# Trials of a Minibinder Against a Bacillales Rpn Family Nuclease

The target was an Rpn family recombination-promoting nuclease/putative transposase from Bacillales, and the sequence used may be only one domain of it. The binder was a 93-residue helical minibinder. Every structure and every binding outcome described here was predicted by computer; nothing was measured in the laboratory.

Target sequence: MAKQDRMLKQRVEKLRLASMDPEIRMQYEAREKALRDIESIRDDALEEGKLEGKLEGKKEGKEEVALTLLKEGMDIQFVIRMTGLSKEVVEKIATKLDN

Starting design: SLETMIEILERAKEIIRENPDRPISKKDIQNAKKILVIVEKILKKNSKELAKKYDKEYAKAKKKIDKDPSVEALEEAVDLALRIFEELVDELS

Backbone model:
């Protein structure tokens, strides 16, 4: 029952997309993605500007603690969750240990 | 900073509590023990007197995690670390 409902909903959405002119659909999807990307960048920049002076020291402190945790061999996933730093940032810090 | 470490340890405690019924993994055990090791190292670097004061409690916490792991044992380890850091901050201030 739930499987059939999910397939029906997927089929209805596929029919809606298929009825659009392919070039118009592609332009619409690209525009929607671009607007979401711009909005995300603006939100990130605004958040950074509000907290820039305060967070620069706090971010560096979290990165120092992350380095200390990683030096001891703490699990990277746990360090990400504990510090709130991104996976990319924590992995870059782990690279610093090899220097 | 010590304040940042306290904040991160409080988050570690929240992570441990998110699912109190979860099975305790080998990673959970190692993570808690490494928290204790890190706290011990920082304490020894900053106050030999406090490090000696807590030697016995470290050993007890590490043994408990190894021999009878539970969410409560993991929480106790993080709580010990937090208590030690709070006392260290008071000593250094």

In its modelled pose, the starting design met the target with its first two helices. Helix 1 lay against two target helices. Near its beginning, the binder's Thr4, Met5 and Ile8 covered the target's Gly61, Lys62 and Val65. Further along, Ile8, Arg11, Ala12 and Ile15 gathered around the target's Met82, with Ile15 also touching Phe78 and Arg81. Helix 2 ran beside the target's Leu69 and Glu72 and the loop that follows them, Gly73 to Asp75. There the binder's Asn31 and Lys34 used their side chains to hydrogen-bond to the target's backbone at Asp75 and Glu72, while Ile38 rested on Leu69 and Glu72. Salt bridges dotted the rim, pairing the binder's Glu7 with the target's Lys58, Glu18 with Arg81, Lys27 with Asp75, and Lys41 with Glu72. Each trial below was compared with the working design, meaning the best design found up to that point.

1. The first trial combined Glu7Phe on helix 1 with Lys34Ser and Ile35Met on helix 2. Computed for Glu7Phe + Lys34Ser + Ile35Met: weaker binding to the target, so the working design stayed as it was. Glu7 had formed a salt bridge with the target's Lys58; Phe7 lay against Lys62 instead. Lys34 had reached across Glu72, Gly73 and Met74, whereas Ser34 kept the hydrogen bond to the backbone of Glu72 but lost touch with the other two. Met35 gained a firmer contact with Met74, where Ile35 had only grazed it. The lost charge pair and the shorter side chain at 34 may both have contributed, but the trial cannot separate the three mutations.

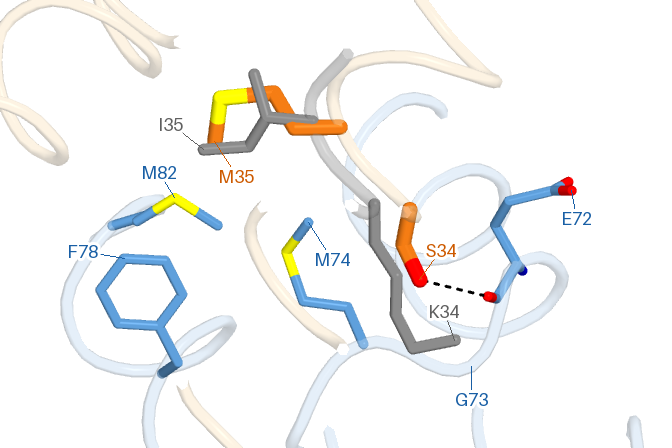
Lys34Ser and Ile35Met beside the target's Glu72, Gly73, Met74, Phe78 and Met82, with the old side chains in gray, the new ones in orange and the target's residues in blue. Here and below, any dashes link polar atoms that lie close in one sampled model; only those that persist from model to model count as bonds in the text.

2. The next mutation was Glu18Pro, near the end of helix 1. Introduced into this binder, Glu18Pro was predicted to be a large setback for binding, and it was not kept. Glu18 had formed a salt bridge with the target's Arg81. With Pro18 the modelling no longer gave a trustworthy placement of the binder, so no new contacts can be described. Proline carries no charge to offer Arg81 and fits poorly within helices, which probably explains the result.

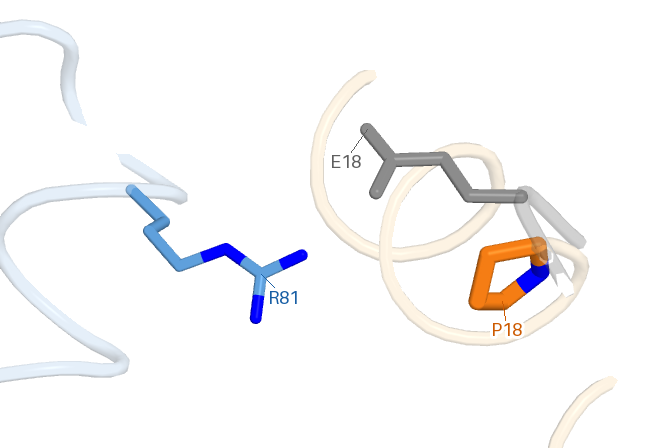
Glu18Pro near the target's Arg81.

3. This trial tested Arg11Asn, in the middle of helix 1. As far as binding the target goes, Arg11Asn was predicted to be neutral, and the working design did not change. Arg11 had lain against the target's Met82. The shorter Asn11 still touched Met82 and added a side-chain hydrogen bond to its backbone. The extra polar contact may simply have offset the loss of a longer side chain.

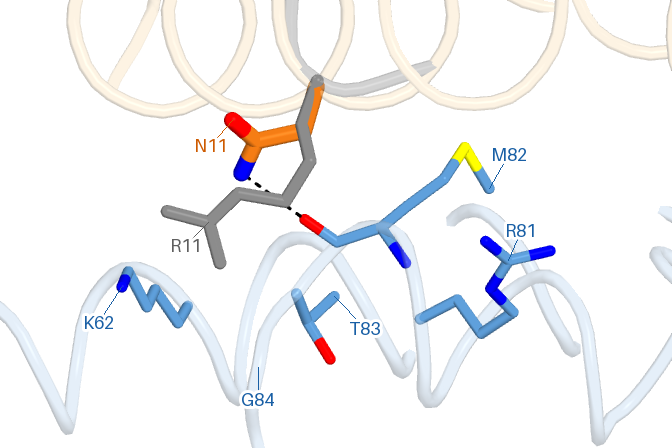
Arg11Asn near the target's Lys62, Arg81, Met82, Thr83 and Gly84.

4. Met5Tyr came next, near the start of helix 1. Under Met5Tyr, predicted binding to the target was better, and the mutation was carried forward. Met5 had rested on the target's Val65. Tyr5 kept that contact and added a hydrogen bond to Thr68. Elsewhere, the binder's Glu7 gained a salt bridge with Lys62, while Asn31 lost its contact with Met74. A tyrosine suits this spot, it seems, because it has an aromatic ring for the nonpolar valine and a hydroxyl for the polar threonine.

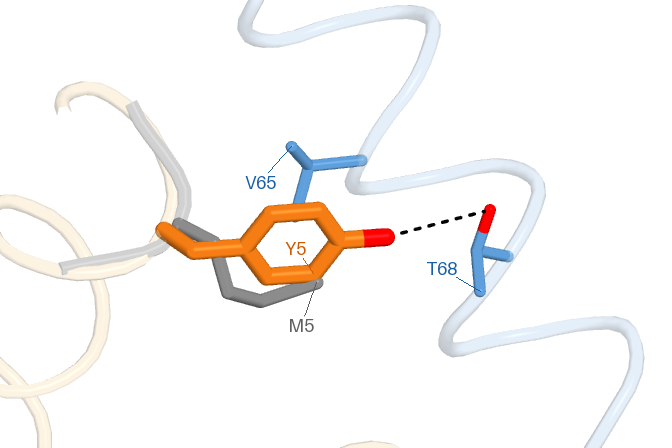
Met5Tyr beside the target's Val65 and Thr68.

5. Arg11Asn was tried again, now in the design carrying Tyr5. Computed for Arg11Asn: essentially unaltered binding to the target, so Arg11 stayed. In this working design, Arg11 hydrogen-bonded through its side chain to the backbone of the target's Arg81 and also touched Met82. Asn11 exchanged that hydrogen bond for one to the backbone of Met82 and still touched the methionine. One polar contact replaced another, which fits the lack of any clear change.

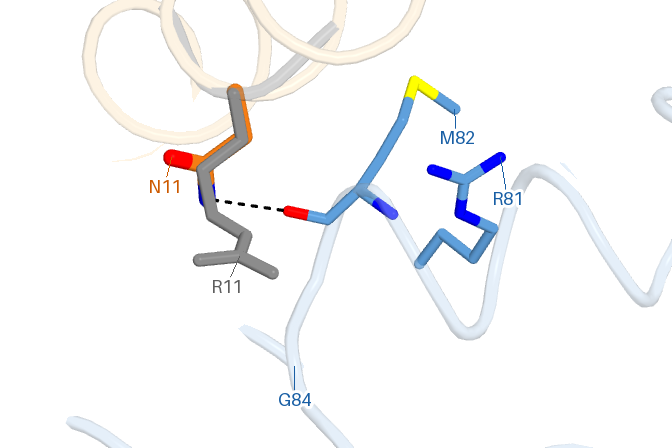
Arg11Asn, in the design with Tyr5, near the target's Arg81, Met82 and Gly84.

6. Three mutations were made together: Tyr5Arg on helix 1, with Lys27His and Val37Ile on helix 2. Introduced into this binder, Tyr5Arg + Lys27His + Val37Ile was predicted to be a large setback for binding, and none of the three was kept. Tyr5 had contacted Val65 and hydrogen-bonded to Thr68, Lys27 had formed a salt bridge with Asp75, and Val37 had touched Glu72. The new complex could not be placed reliably, so its contacts are unknown. A charged arginine is a poor partner for the nonpolar Val65, which may be part of the reason, though the trial does not show which mutation did the damage.

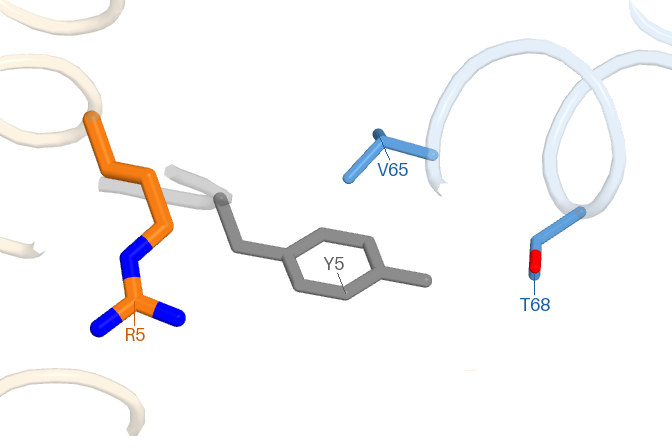
Tyr5Arg laid onto the earlier design's pose, near the target's Val65 and Thr68.

7. Position 11 was changed once more, this time by Arg11Glu, which reverses the charge. As far as binding the target goes, Arg11Glu was predicted to be neutral, and Arg11 was retained. The hydrogen bond from Arg11 to the backbone of Arg81 disappeared, but Glu11 still lay against Met82. Contact with Met82 was the feature shared by arginine, asparagine and glutamate here, so it may matter more than the charge.

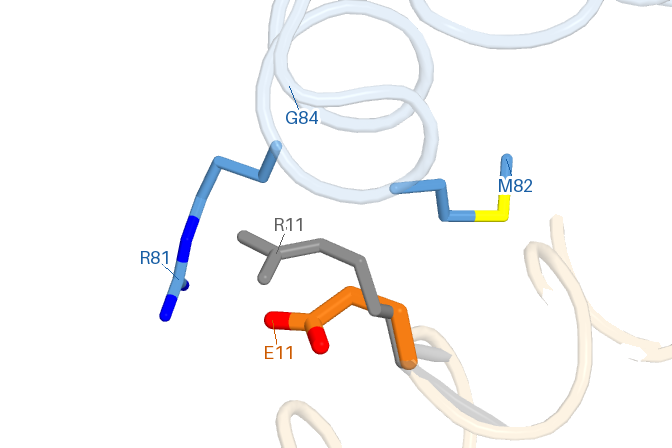
Arg11Glu near the target's Arg81, Met82 and Gly84.

8. Ala12Ile placed a larger side chain on the face of helix 1 that meets the target. Under Ala12Ile, predicted binding to the target was far worse, and the mutation was dropped. Ala12 had sat against the target's Met82. With Ile12 the model offered no dependable pose. The likeliest reason is size: the space that holds alanine's small methyl group may not accept a bulkier side chain.

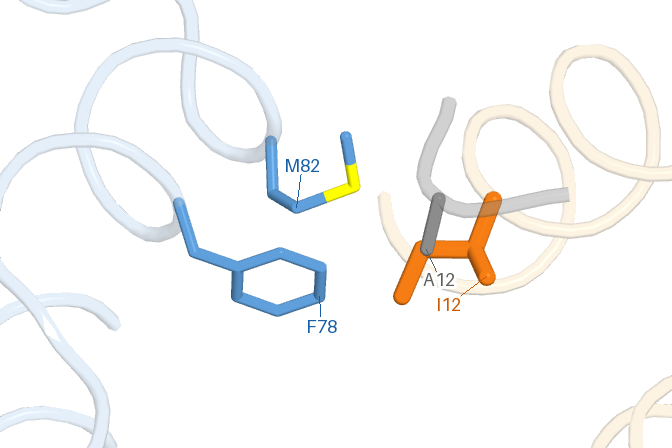
Ala12Ile near the target's Phe78 and Met82.

9. On helix 2, Ile38Val trimmed a nonpolar side chain slightly. Computed for Ile38Val: practically unaltered binding to the target, so Ile38 remained. Both Ile38 and Val38 touched the target's Leu69 and Glu72. The two side chains are similar in shape and character, which probably explains why so little changed.

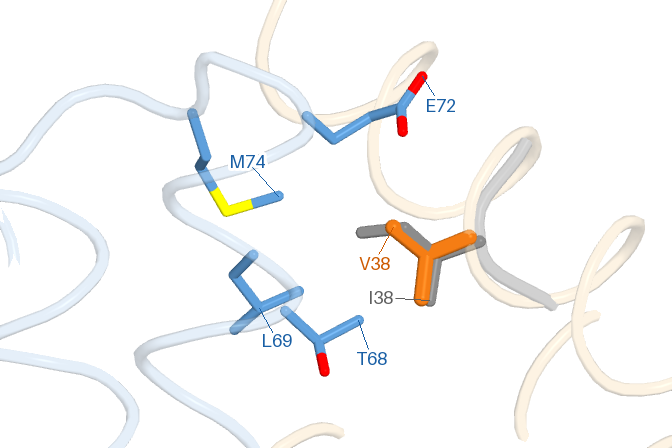
Ile38Val near the target's Thr68, Leu69, Glu72 and Met74.

10. Leu9Tyr altered a helix 1 position that had made no steady contact with the target. Introduced into this binder, Leu9Tyr was predicted to be an improvement for binding, and it joined Met5Tyr in the working design. Tyr9 now lay against the target's Met82, where Leu9 had not settled on anything. The larger aromatic side chain probably helped by adding nonpolar contact with the methionine.

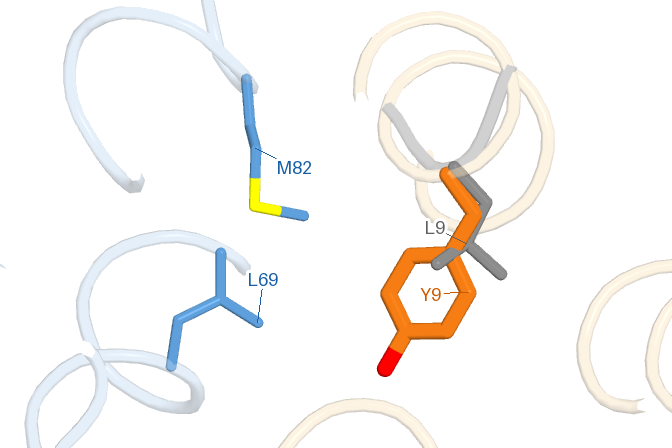
Leu9Tyr near the target's Leu69 and Met82.

11. Ile38Phe put an aromatic ring where helix 2 meets Leu69. As far as binding the target goes, Ile38Phe was predicted to be strongly detrimental, and Ile38 was kept. Phe38 held on to Leu69 and Glu72 and even added Thr68. However, Tyr5 lost its hydrogen bond to Thr68, and Tyr9 lost its contact with Met82. The bulk of phenylalanine may have disturbed the fit of helix 1, costing more than the local contact gained.

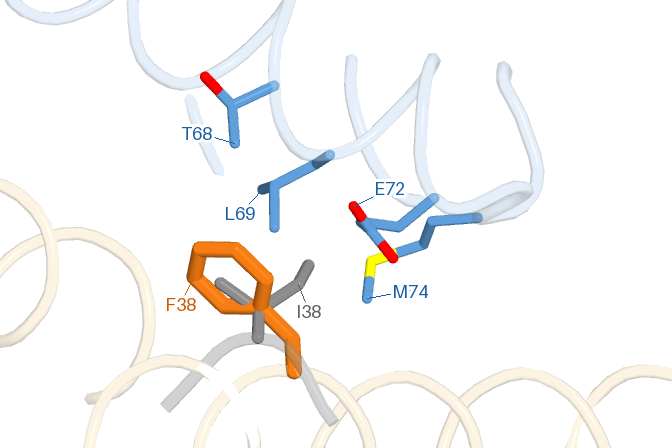
Ile38Phe near the target's Thr68, Leu69, Glu72 and Met74.

12. Tyr9His replaced one aromatic side chain with a smaller, more polar one. Under Tyr9His, predicted binding to the target was worse, and Tyr9 stayed. Both residues touched Met82, so the list of contacts alone does not explain the loss. Histidine's smaller and more polar ring may be a weaker match for the nonpolar methionine.

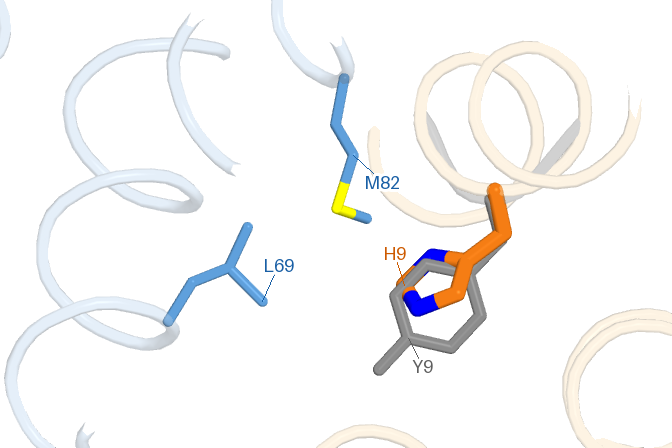
Tyr9His near the target's Leu69 and Met82.

13. Lys41Asp reversed the charge at a rim position on helix 2. Computed for Lys41Asp: no real change in binding to the target, so Lys41 remained. Lys41 had formed a salt bridge with the target's Glu72, whereas Asp41 placed a second negative charge close to it. On charge alone this should have hurt, and the contacts do not explain why it did not. The salt bridge may have carried little weight in the prediction.

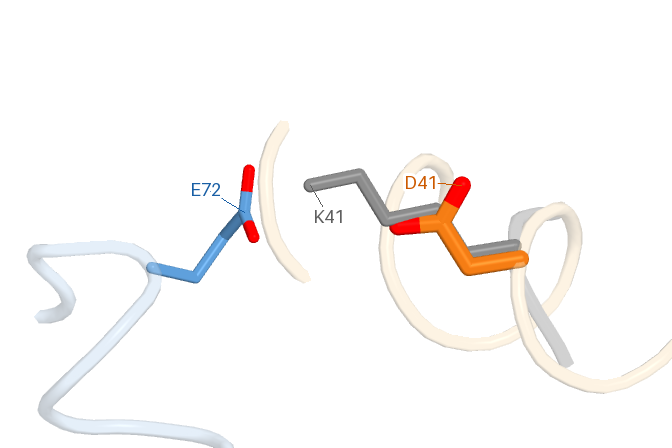
Lys41Asp near the target's Glu72.

14. This trial joined Thr4Asp and Ile15Met on helix 1 with Glu75Leu on helix 4. Introduced into this binder, Thr4Asp + Ile15Met + Glu75Leu was predicted to be a setback for binding, and all three were dropped. Thr4 had touched Lys62 and Val65; Asp4 touched only Gly61. Met15 kept the contacts of Ile15 with Phe78, Arg81 and Met82, and position 75 of the binder had no steady contact with the target either way. Elsewhere, Ile38 gained contact with Thr68. The charged aspartate's loss of the nonpolar Val65 is a plausible cause, but the mutations were not tested apart.

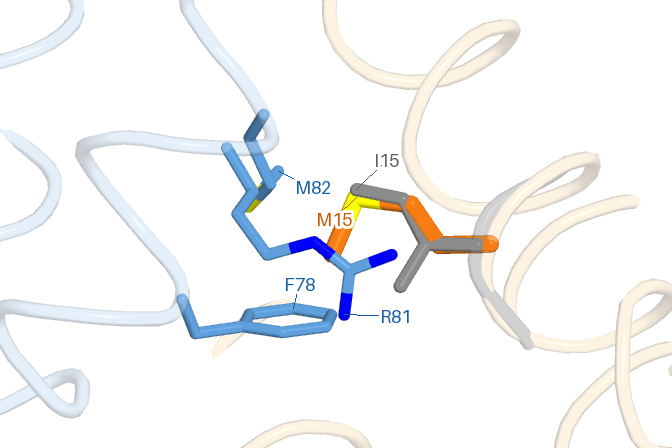
Ile15Met near the target's Phe78, Arg81 and Met82.

15. Thr4Ile and Ile8Ala on helix 1 were combined with Lys34Val on helix 2. As far as binding the target goes, Thr4Ile + Ile8Ala + Lys34Val was predicted to be beneficial, and all three were carried forward. Ile4 touched Gly61, Lys62 and Val65. Ala8 kept only Met82, giving up Lys62, Val65 and Thr83. Val34 lost Lys34's hydrogen bond to the backbone of Glu72 but lay against Leu69, Glu72 and Met74. Around these changes, Ala12 gained Phe78, Asn31 regained Met74, and the side chain of Gln30 hydrogen-bonded to the backbone of Glu72, while Glu7 lost its salt bridge with Lys62. More nonpolar contact at positions 4 and 34 may have outweighed the losses, though the share of each mutation is unknown.

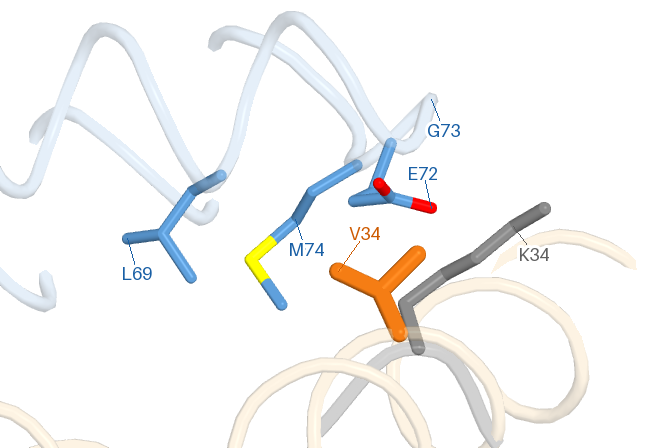
Lys34Val near the target's Leu69, Glu72, Gly73 and Met74.

16. Arg11Asn and Ile38Val returned together, along with Lys62Arg on the binder's own helix 3. Under Arg11Asn + Ile38Val + Lys62Arg, predicted binding to the target was about the same, and the working design was left alone. Asn11 again exchanged a hydrogen bond to the backbone of Arg81 for one to the backbone of Met82. Val38 matched Ile38 in touching Thr68, Leu69 and Glu72, and the binder's residue 62 had no steady contact with the target before or after. Val37 also gained contact with Glu72. With so many contacts preserved, a neutral result is unsurprising.

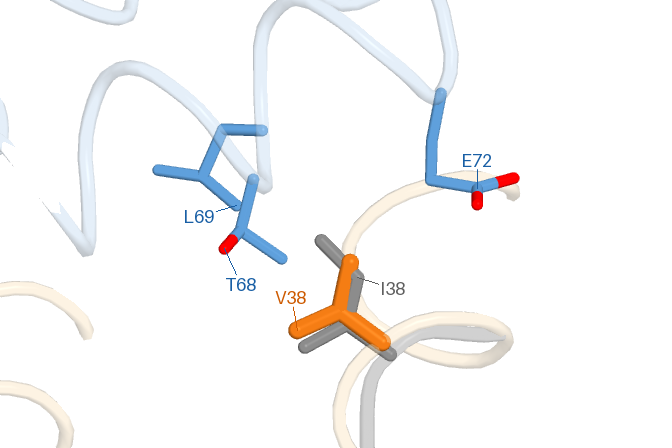
Ile38Val, in the design with Val34, near the target's Thr68, Leu69 and Glu72.

17. Ala12Gly removed the small side chain from position 12 on helix 1. Computed for Ala12Gly: far weaker binding to the target, so Ala12 was kept. Ala12 had touched both Phe78 and Met82. With Gly12 no reliable pose emerged. Glycine has no methyl group to fill the space beside these nonpolar residues, which may account for the loss.

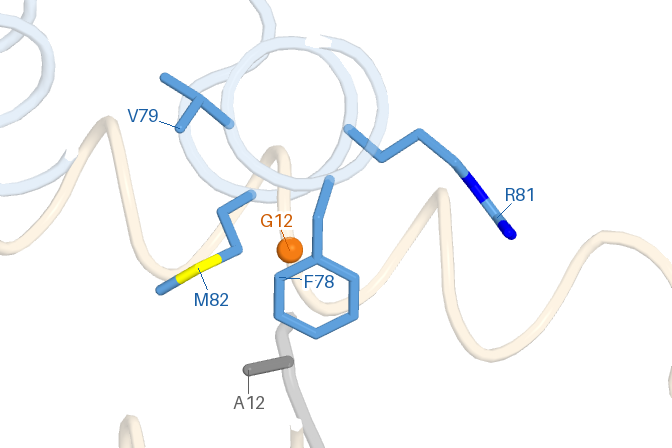
Ala12Gly laid onto the earlier design's pose, near the target's Phe78, Val79, Arg81 and Met82.

18. Glu7Lys reversed the charge near the start of helix 1. Introduced into this binder, Glu7Lys was predicted to be a neutral change for binding, and Glu7 remained. Glu7 had formed a salt bridge with the target's Lys58, while Lys7 made no steady contact. A pair of charges at the edge may add little to this interface, though the contacts alone cannot settle that.

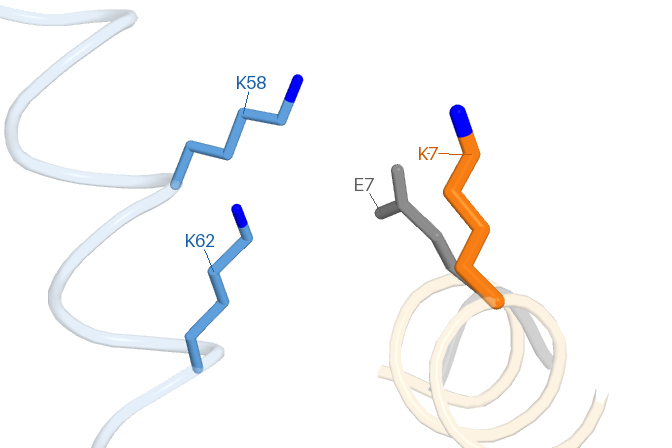
Glu7Lys near the target's Lys58 and Lys62.

The best design overall was therefore the one reached in trial 15. It carried Thr4Ile + Met5Tyr + Ile8Ala + Leu9Tyr + Lys34Val, and its predicted binding was far better than that of the starting design.

Final design: SLEIYIEAYERAKEIIRENPDRPISKKDIQNAKVILVIVEKILKKNSKELAKKYDKEYAKAKKKIDKDPSVEALEEAVDLALRIFEELVDELS

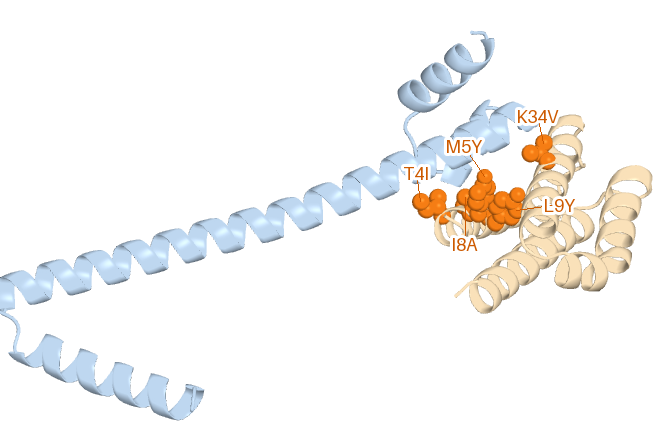
The whole final complex, with the target in pale blue, the binder in pale orange and the side chains that differ from the starting design shown as orange spheres.

What this target wants from a binder, as far as the predictions go, is a pair of helices with a mostly nonpolar face and a close fit. On helix 1, they favor tyrosine at position 5, facing Val65 and Thr68, and tyrosine at position 9, against Met82, where histidine did worse. Position 12 calls for alanine beside Phe78 and Met82, since both a larger and a smaller residue were predicted to cost a great deal. On helix 2, position 38 suits isoleucine or valine against Leu69 and Glu72, but not phenylalanine.

Other lessons are less certain. Isoleucine at 4, alanine at 8 and valine at 34 were favored only as a group, and aspartate at 4 and serine at 34 appeared only in weaker combinations. Proline at 18 is best avoided, although that one trial cannot separate the lost salt bridge from the strain on the helix. Charge at the rim seems forgiving: position 11 tolerated arginine, asparagine and glutamate, and reversing the charge at 7 or 41 changed little. The predictions therefore favor attending first to the nonpolar contacts with Val65, Leu69, Phe78 and Met82, and only then to the salt bridges around them.